Q: The site on the bacterial flagellar protein FliJ is a largely helical surface where aromatic and aliphatic side chains lie among glutamines and basic residues. How can a minibinder cover the greasy parts while satisfying their polar neighbours?

The target sequence is: MAISSSRFDTLTQLSERRRDGAARQLTSQRQRQETAAQQLVTLEQYRLDYCQQMQARLTRGLDPASWHNYQAFIASLDKAIAQCRARVTREQTQTHHQHQRLVKEQQTHAAWQGLADRASLSAALQARTAEQRQSDEQATQAWLRRANG

The starting binder is: SELEELRRRIESGDLSPEEINEIYEELNPEMEELNEELQSDGGENFDEIIRKMKEIPELFMMLMSQ

A: It starts by laying its second and third helices against the site. From helix 2, binder N28 hydrogen-bonds to target N69, and binder N35 to the backbone of target S76 and A80. Helix 3 supplies mostly nonpolar side chains. All structures and binding effects discussed here are computed, and none is measured.

Q: What does E32G+Q39L+F46L+S65P do to this design?

A: The mutant is expected to be a weaker binder. Binder F46 originally rests against target T35 and R87, while the other replaced residues only graze the target. No reliable pose emerges. Glycine and proline may unsettle the helices, but no single mutation can be blamed.

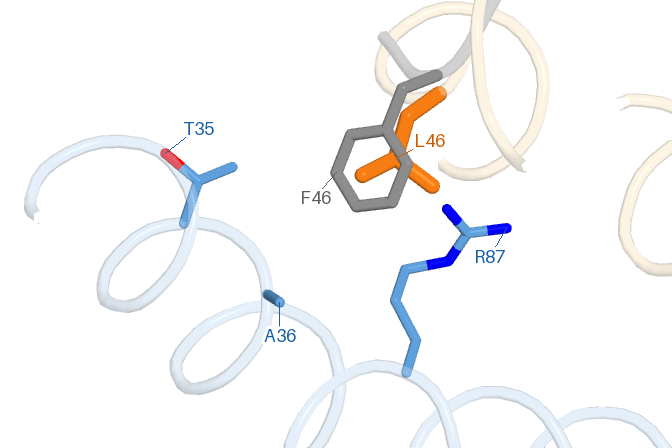
F46L is overlaid on the earlier pose near target T35, A36 and R87, with the old side chain gray, the new one orange and target residues blue. The close-ups each come from a single predicted structure, whose polar contacts are dashed; some don't hold up in repeat predictions, and the text doesn't count them.

Q: And N35F+L38K+Q39M+F60T?

A: Weaker binding is predicted, again without a dependable pose. Phenylalanine cannot make binder N35's side-chain hydrogen bonds, lysine puts charge where binder L38 meets target A80 and Q83, and threonine offers target F73 less surface. Any of these could contribute.

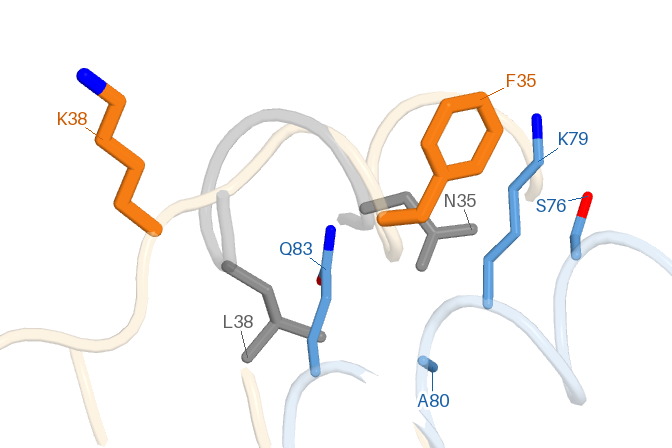
N35F and L38K are shown with target S76, K79, A80 and Q83.

Q: What about F46Q+I50T+M61I+M64E, all in helix 3?

A: This mutant should bind more weakly than the start, by the predictions. Its placement is uncertain, but it makes a nonpolar face much more polar. Glutamate, for instance, may be costly to bury where binder M64 lies against target Y50, M54 and R57.

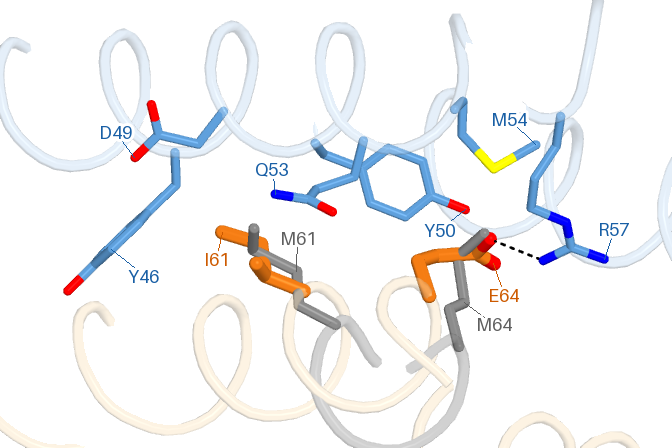
M64E and M61I appear beside target Y46, D49, Y50, Q53, M54 and R57.

Q: How does M64I fare alone?

A: It is expected to be a much stronger binder and becomes the best design so far. Isoleucine keeps methionine's contacts and adds target Q53 and Y70, while binder Y24 gains a hydrogen bond to target Y50. A branched, less flexible side chain plausibly fits this patch more snugly.

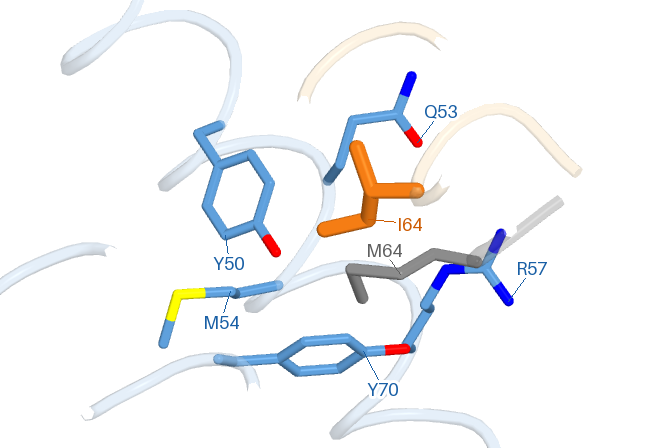
M64I is shown among target Y50, Q53, M54, R57 and Y70.

Q: With I64 carried forward, what does F60L do?

A: A far weaker binder is expected. Binder F60, in helix 3, lies against target F73, and with leucine the complex has no trustworthy arrangement. Leucine may fit this spot poorly, though that does not establish a need for a ring.

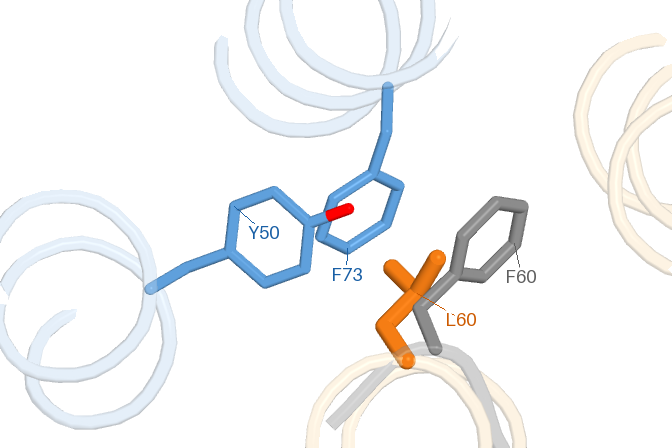
F60L is overlaid on the earlier pose beside target Y50 and F73.

Q: And M53F, midway along that helix?

A: Predicted binding is much weaker. Methionine contacts target Q39 and C84, whereas phenylalanine meets target L43, L77 and A80 in a shifted pose. Binder N21 and Y24 lose their hydrogen bonds to target N69 and Y50. The rigid ring may find greasy neighbours only by displacing the binder.

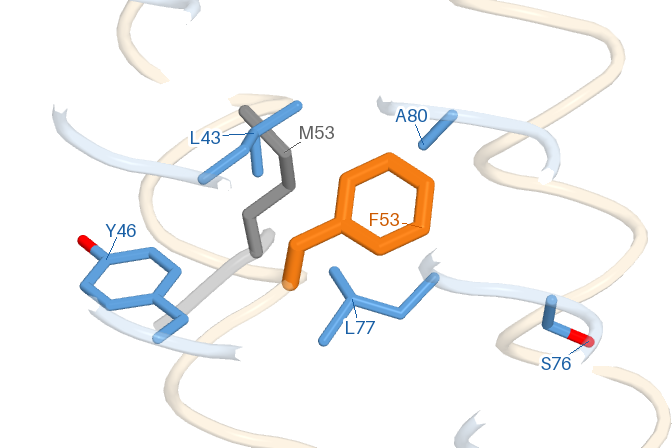
M53F is shown with target L43, Y46, S76, L77 and A80, the old binder overlaid on the new pose.

Q: What comes of F46V+I50V+P57G+S65D?

A: This mutant is expected to be a stronger binder, so it is now the best design so far. The pose shifts, bringing binder V46 against target Q39 and binder V50 against target L43. The backbone of binder G57 hydrogen-bonds to target Y50, and binder D65 forms a salt bridge with target R57. Binder Y24 leaves target Y50 and Y70, but binder N35 gains hydrogen bonds to target Q83. Smaller side chains may let helix 3 settle closer, although the credit belongs to the set.

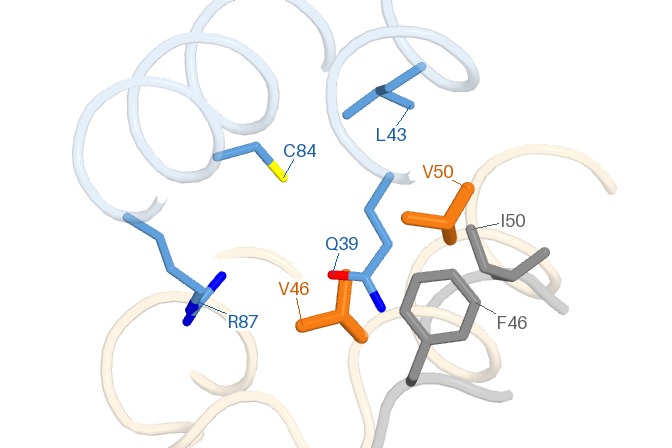
F46V and I50V are shown with target Q39, L43, C84 and R87, the old binder overlaid on the new pose.

Q: Building on that design, what about D47M in helix 3?

A: It comes out as a weaker binder in the predictions. Aspartate hydrogen-bonds to target Q39, while methionine merely leans against it. Binder N35 also loses its bond to the backbone of target S76, and binder E32 its salt bridge to target K79. The target's glutamine seems to prefer a polar partner here.

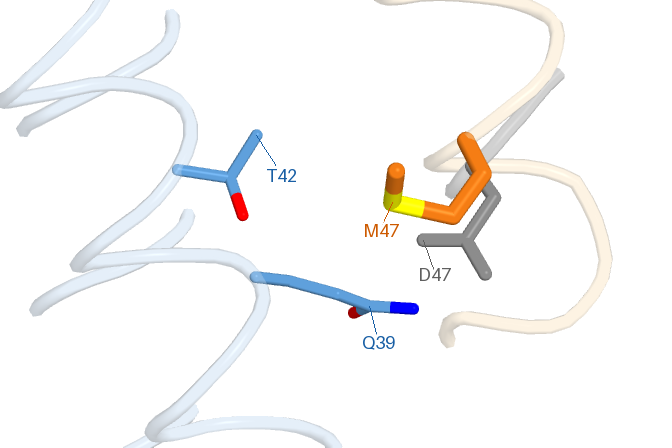
D47M is shown beside target Q39 and T42.

Q: How does E58D, further along, compare?

A: About equal binding is expected, so E58 stays. Glutamate only brushes target Y46, whereas aspartate hydrogen-bonds to target Y50. However, binder N28 loses its bond to target N69, among other changes, so gains and losses may cancel.

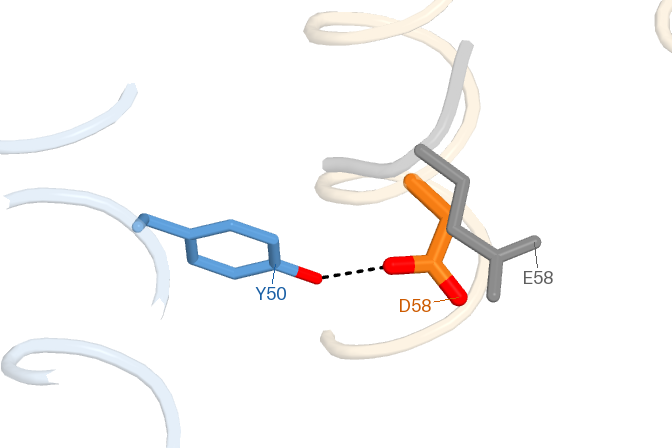
E58D is shown next to target Y50.

Q: What happens with Y24F in helix 2?

A: Predicted strength is essentially unchanged, and the mutation is not kept. Either ring rests against target N69, suggesting that the hydroxyl contributes little in this pose.

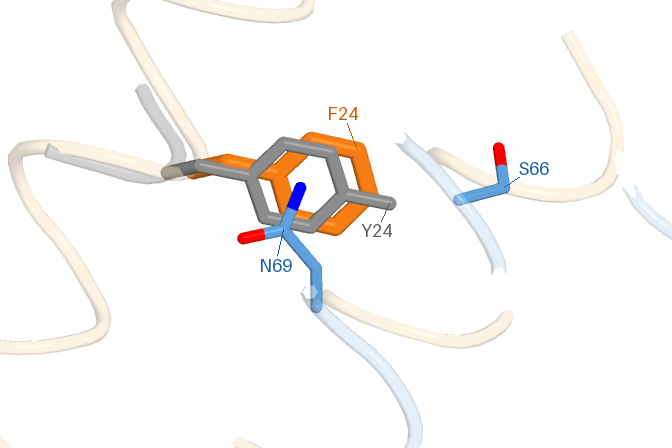
Y24F is shown with target S66 and N69.

Q: And M31H+E32W+Q39Y+D41E?

A: The mutant is expected to be a much weaker binder. Binder H31 hydrogen-bonds to target S76 but gives up methionine's contact with target F73, and binder W32 cannot form the salt bridge to target K79. Binder Y39 lies against target Q83, C84 and R87, yet the backbone bonds from binder positions 38, 39 and 41 to that region vanish. The added bulk may disturb the end of helix 2 and the following loop.

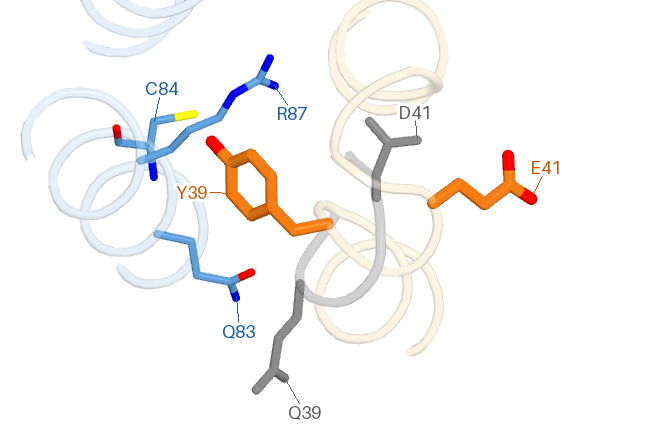
Q39Y and D41E are shown with target Q83, C84 and R87.

Q: What does G57D do in helix 3?

A: Binding is predicted to weaken greatly. Aspartate hydrogen-bonds to target Y46, but glycine's backbone bond to target Y50 goes. The pose shifts, and binder Y24 and N28 leave target N69. There may be too little room for a charged side chain among the target's tyrosines.

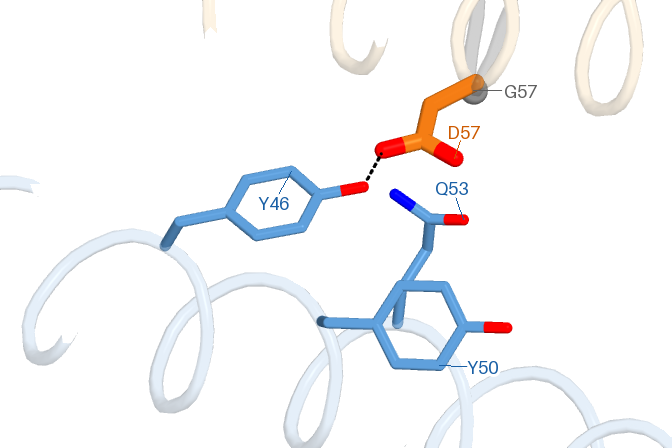
G57D is shown with target Y46, Y50 and Q53, the old binder overlaid on the new pose.

Q: What about M53G?

A: A far weaker binder is the expectation, with no credible pose. Binder M53 now lies against target A80, and glycine removes that contact and may loosen the helix. Since phenylalanine also fares poorly in the earlier design, this position seems to need nonpolar bulk that can flex.

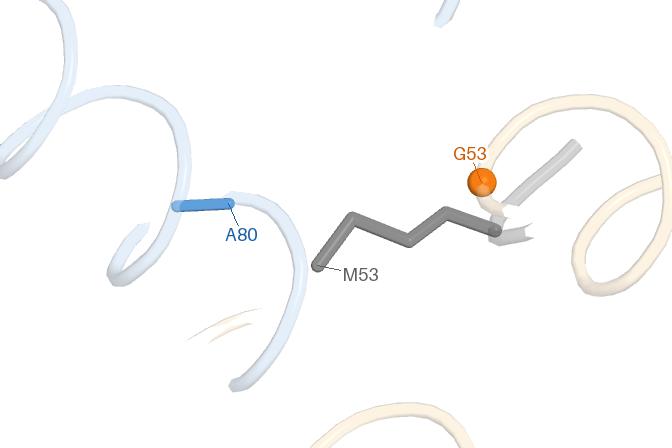
M53G is shown beside target A80.

Q: How does Y24F+E32P+F60V+D65Y turn out?

A: It is expected to bind about as well as the best design so far, which stays in place. Both acids lose their salt bridges, but binder Y65 lies along target R57 and hydrogen-bonds to the backbone of target Q53. Binder V60 still touches target F73, so a ring is dispensable in this combination. The contacts do not explain why valine is tolerated here when leucine is not in the earlier design.

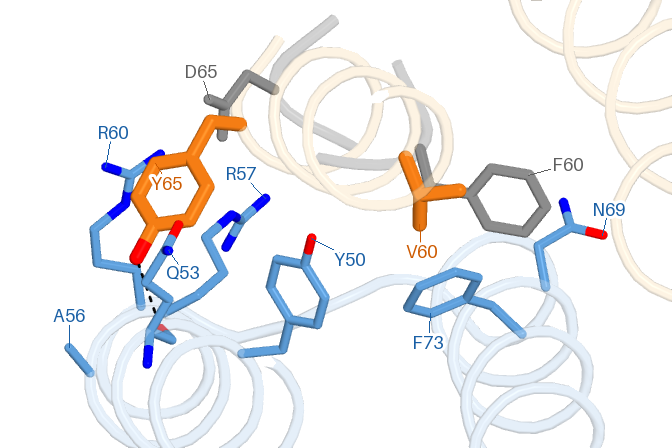
D65Y and F60V are shown with target Y50, Q53, A56, R57, R60, N69 and F73.

Q: What about E32D by itself?

A: No real change in affinity is predicted, and E32 remains. The shorter acid loses the salt bridge to target K79 and only skims target S76. That ion pair probably adds little, as is common where water competes for charges.

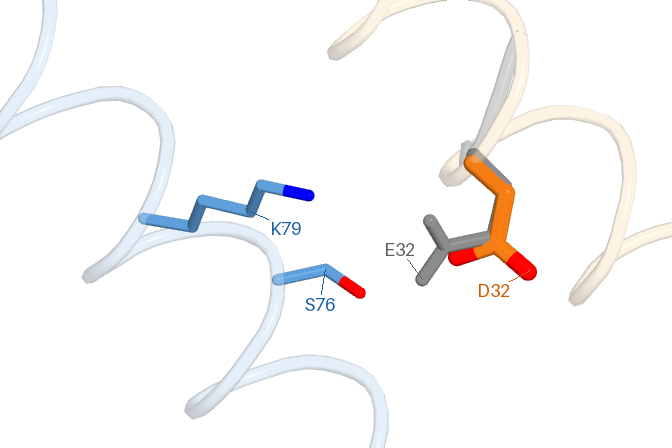
E32D is shown with target S76 and K79.

Q: And Y24S?

A: The mutant should be a comparable binder, according to the predictions, and is not adopted. Serine hardly reaches target N69, so even the ring at binder position 24 appears optional.

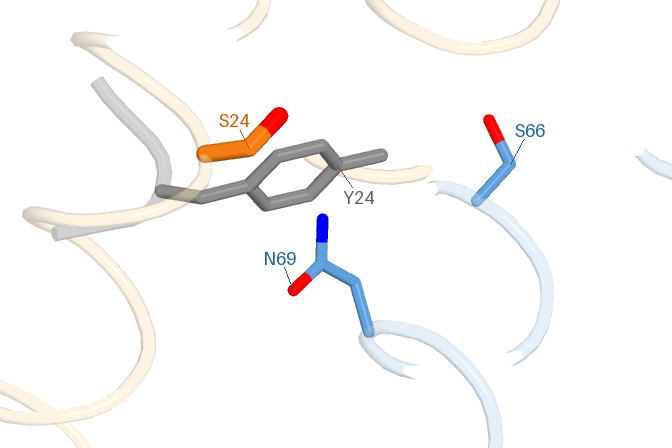
Y24S is shown with target S66 and N69.

Q: What does D41S do in the loop between helices 2 and 3?

A: Expected binding is about the same, so D41 stays. Both residues hydrogen-bond to target R87 through their backbone, which probably explains why the charge is dispensable.

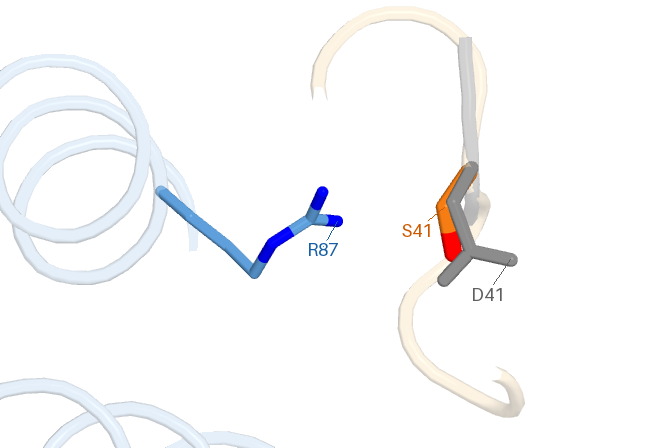
D41S is shown beside target R87.

Q: How about N21Q+M31K+D41T+V46S?

A: This one is expected to be a weaker binder. Binder K31 touches target A72 in place of F73 and S76. Binder T41 and S46 lose their predecessors' contacts with target R87 and Q39, while binder position 21 has no lasting contact either way. Lost nonpolar contact and a detached loop residue are plausible causes, but neither is isolated.

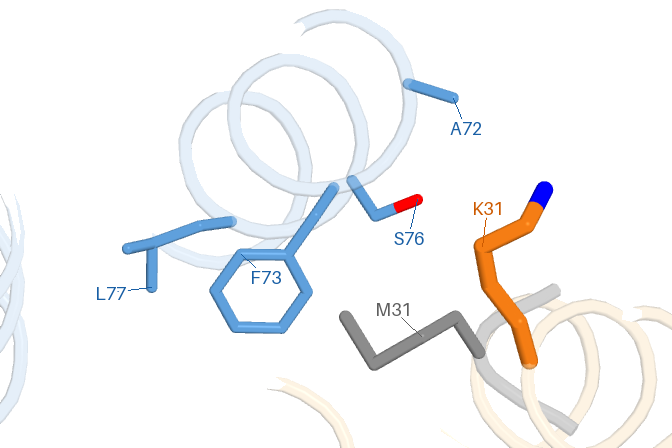
M31K is shown with target A72, F73, S76 and L77.

Q: And E32Q+N35D+V46H+G57F?

A: Much weaker binding is predicted. Binder F57 reaches target L43, Y46, F73, L77 and A80, and binder H46 hydrogen-bonds to target Q39, but the pose shifts. Binder D35 bonds to target S76 while losing asparagine's links to target A80 and Q83, and binder Q32 leaves target K79. Bulk at binder position 57 may pry the helices apart, consistent with G57D, though the other mutations could share the blame.

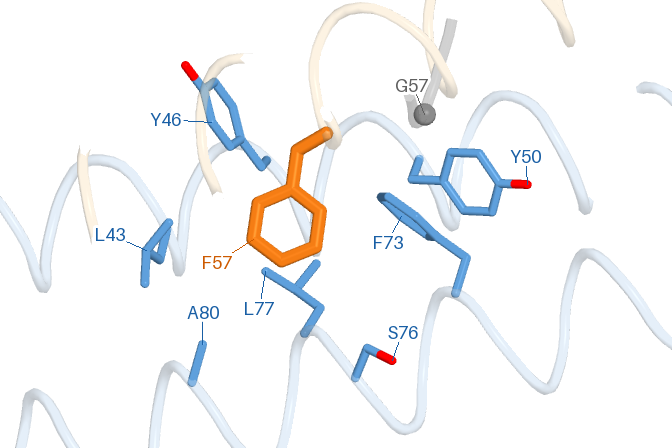
G57F is shown among target L43, Y46, Y50, F73, S76, L77 and A80.

Q: Which design is best overall?

A: The one carrying F46V+I50V+P57G+M64I+S65D. It is expected to be a much stronger binder than the start, and its interface is predicted with confidence.

Its sequence is: SELEELRRRIESGDLSPEEINEIYEELNPEMEELNEELQSDGGENVDEIVRKMKEIGELFMMLIDQ

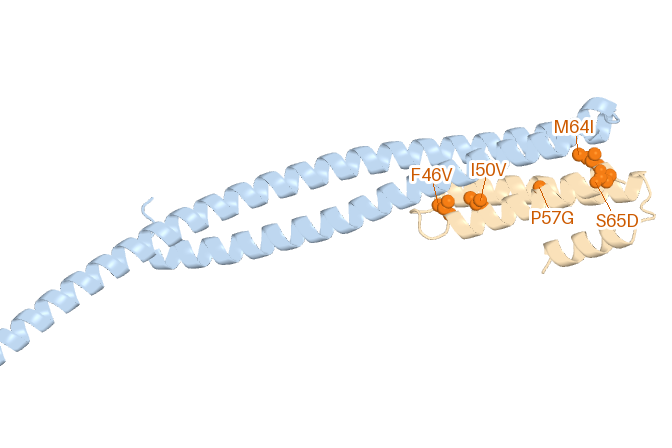
The final complex is shown with the target pale blue, the binder pale orange and side chains that differ from the start as orange spheres.

Q: What does this target want from a binder?

A: The predictions favor a close-fitting, mostly nonpolar helix 3. The clearest support is for isoleucine at binder position 64 near target M54, methionine at 53 against target A80, glycine at 57 beside target Y50, and aspartate at 47 for target Q39. The binder's V46, V50 and D65 are favored as part of a set. Phenylalanine is the safer choice at binder position 60, against target F73, though valine passes in one combination.

On helix 2, the predictions lean toward keeping binder M31 against target F73, binder N35 bonded to target S76, A80 and Q83, and the nearby backbone bonded to target R87, although that evidence comes from combined mutations. Binder positions 24, 32, 41 and 58 tolerate some substitution. The changes to avoid are charge or bulk at binder position 57, a ring or glycine at 53, and methionine at 47, and extra contacts are no advantage if they cost the binder its fit elsewhere.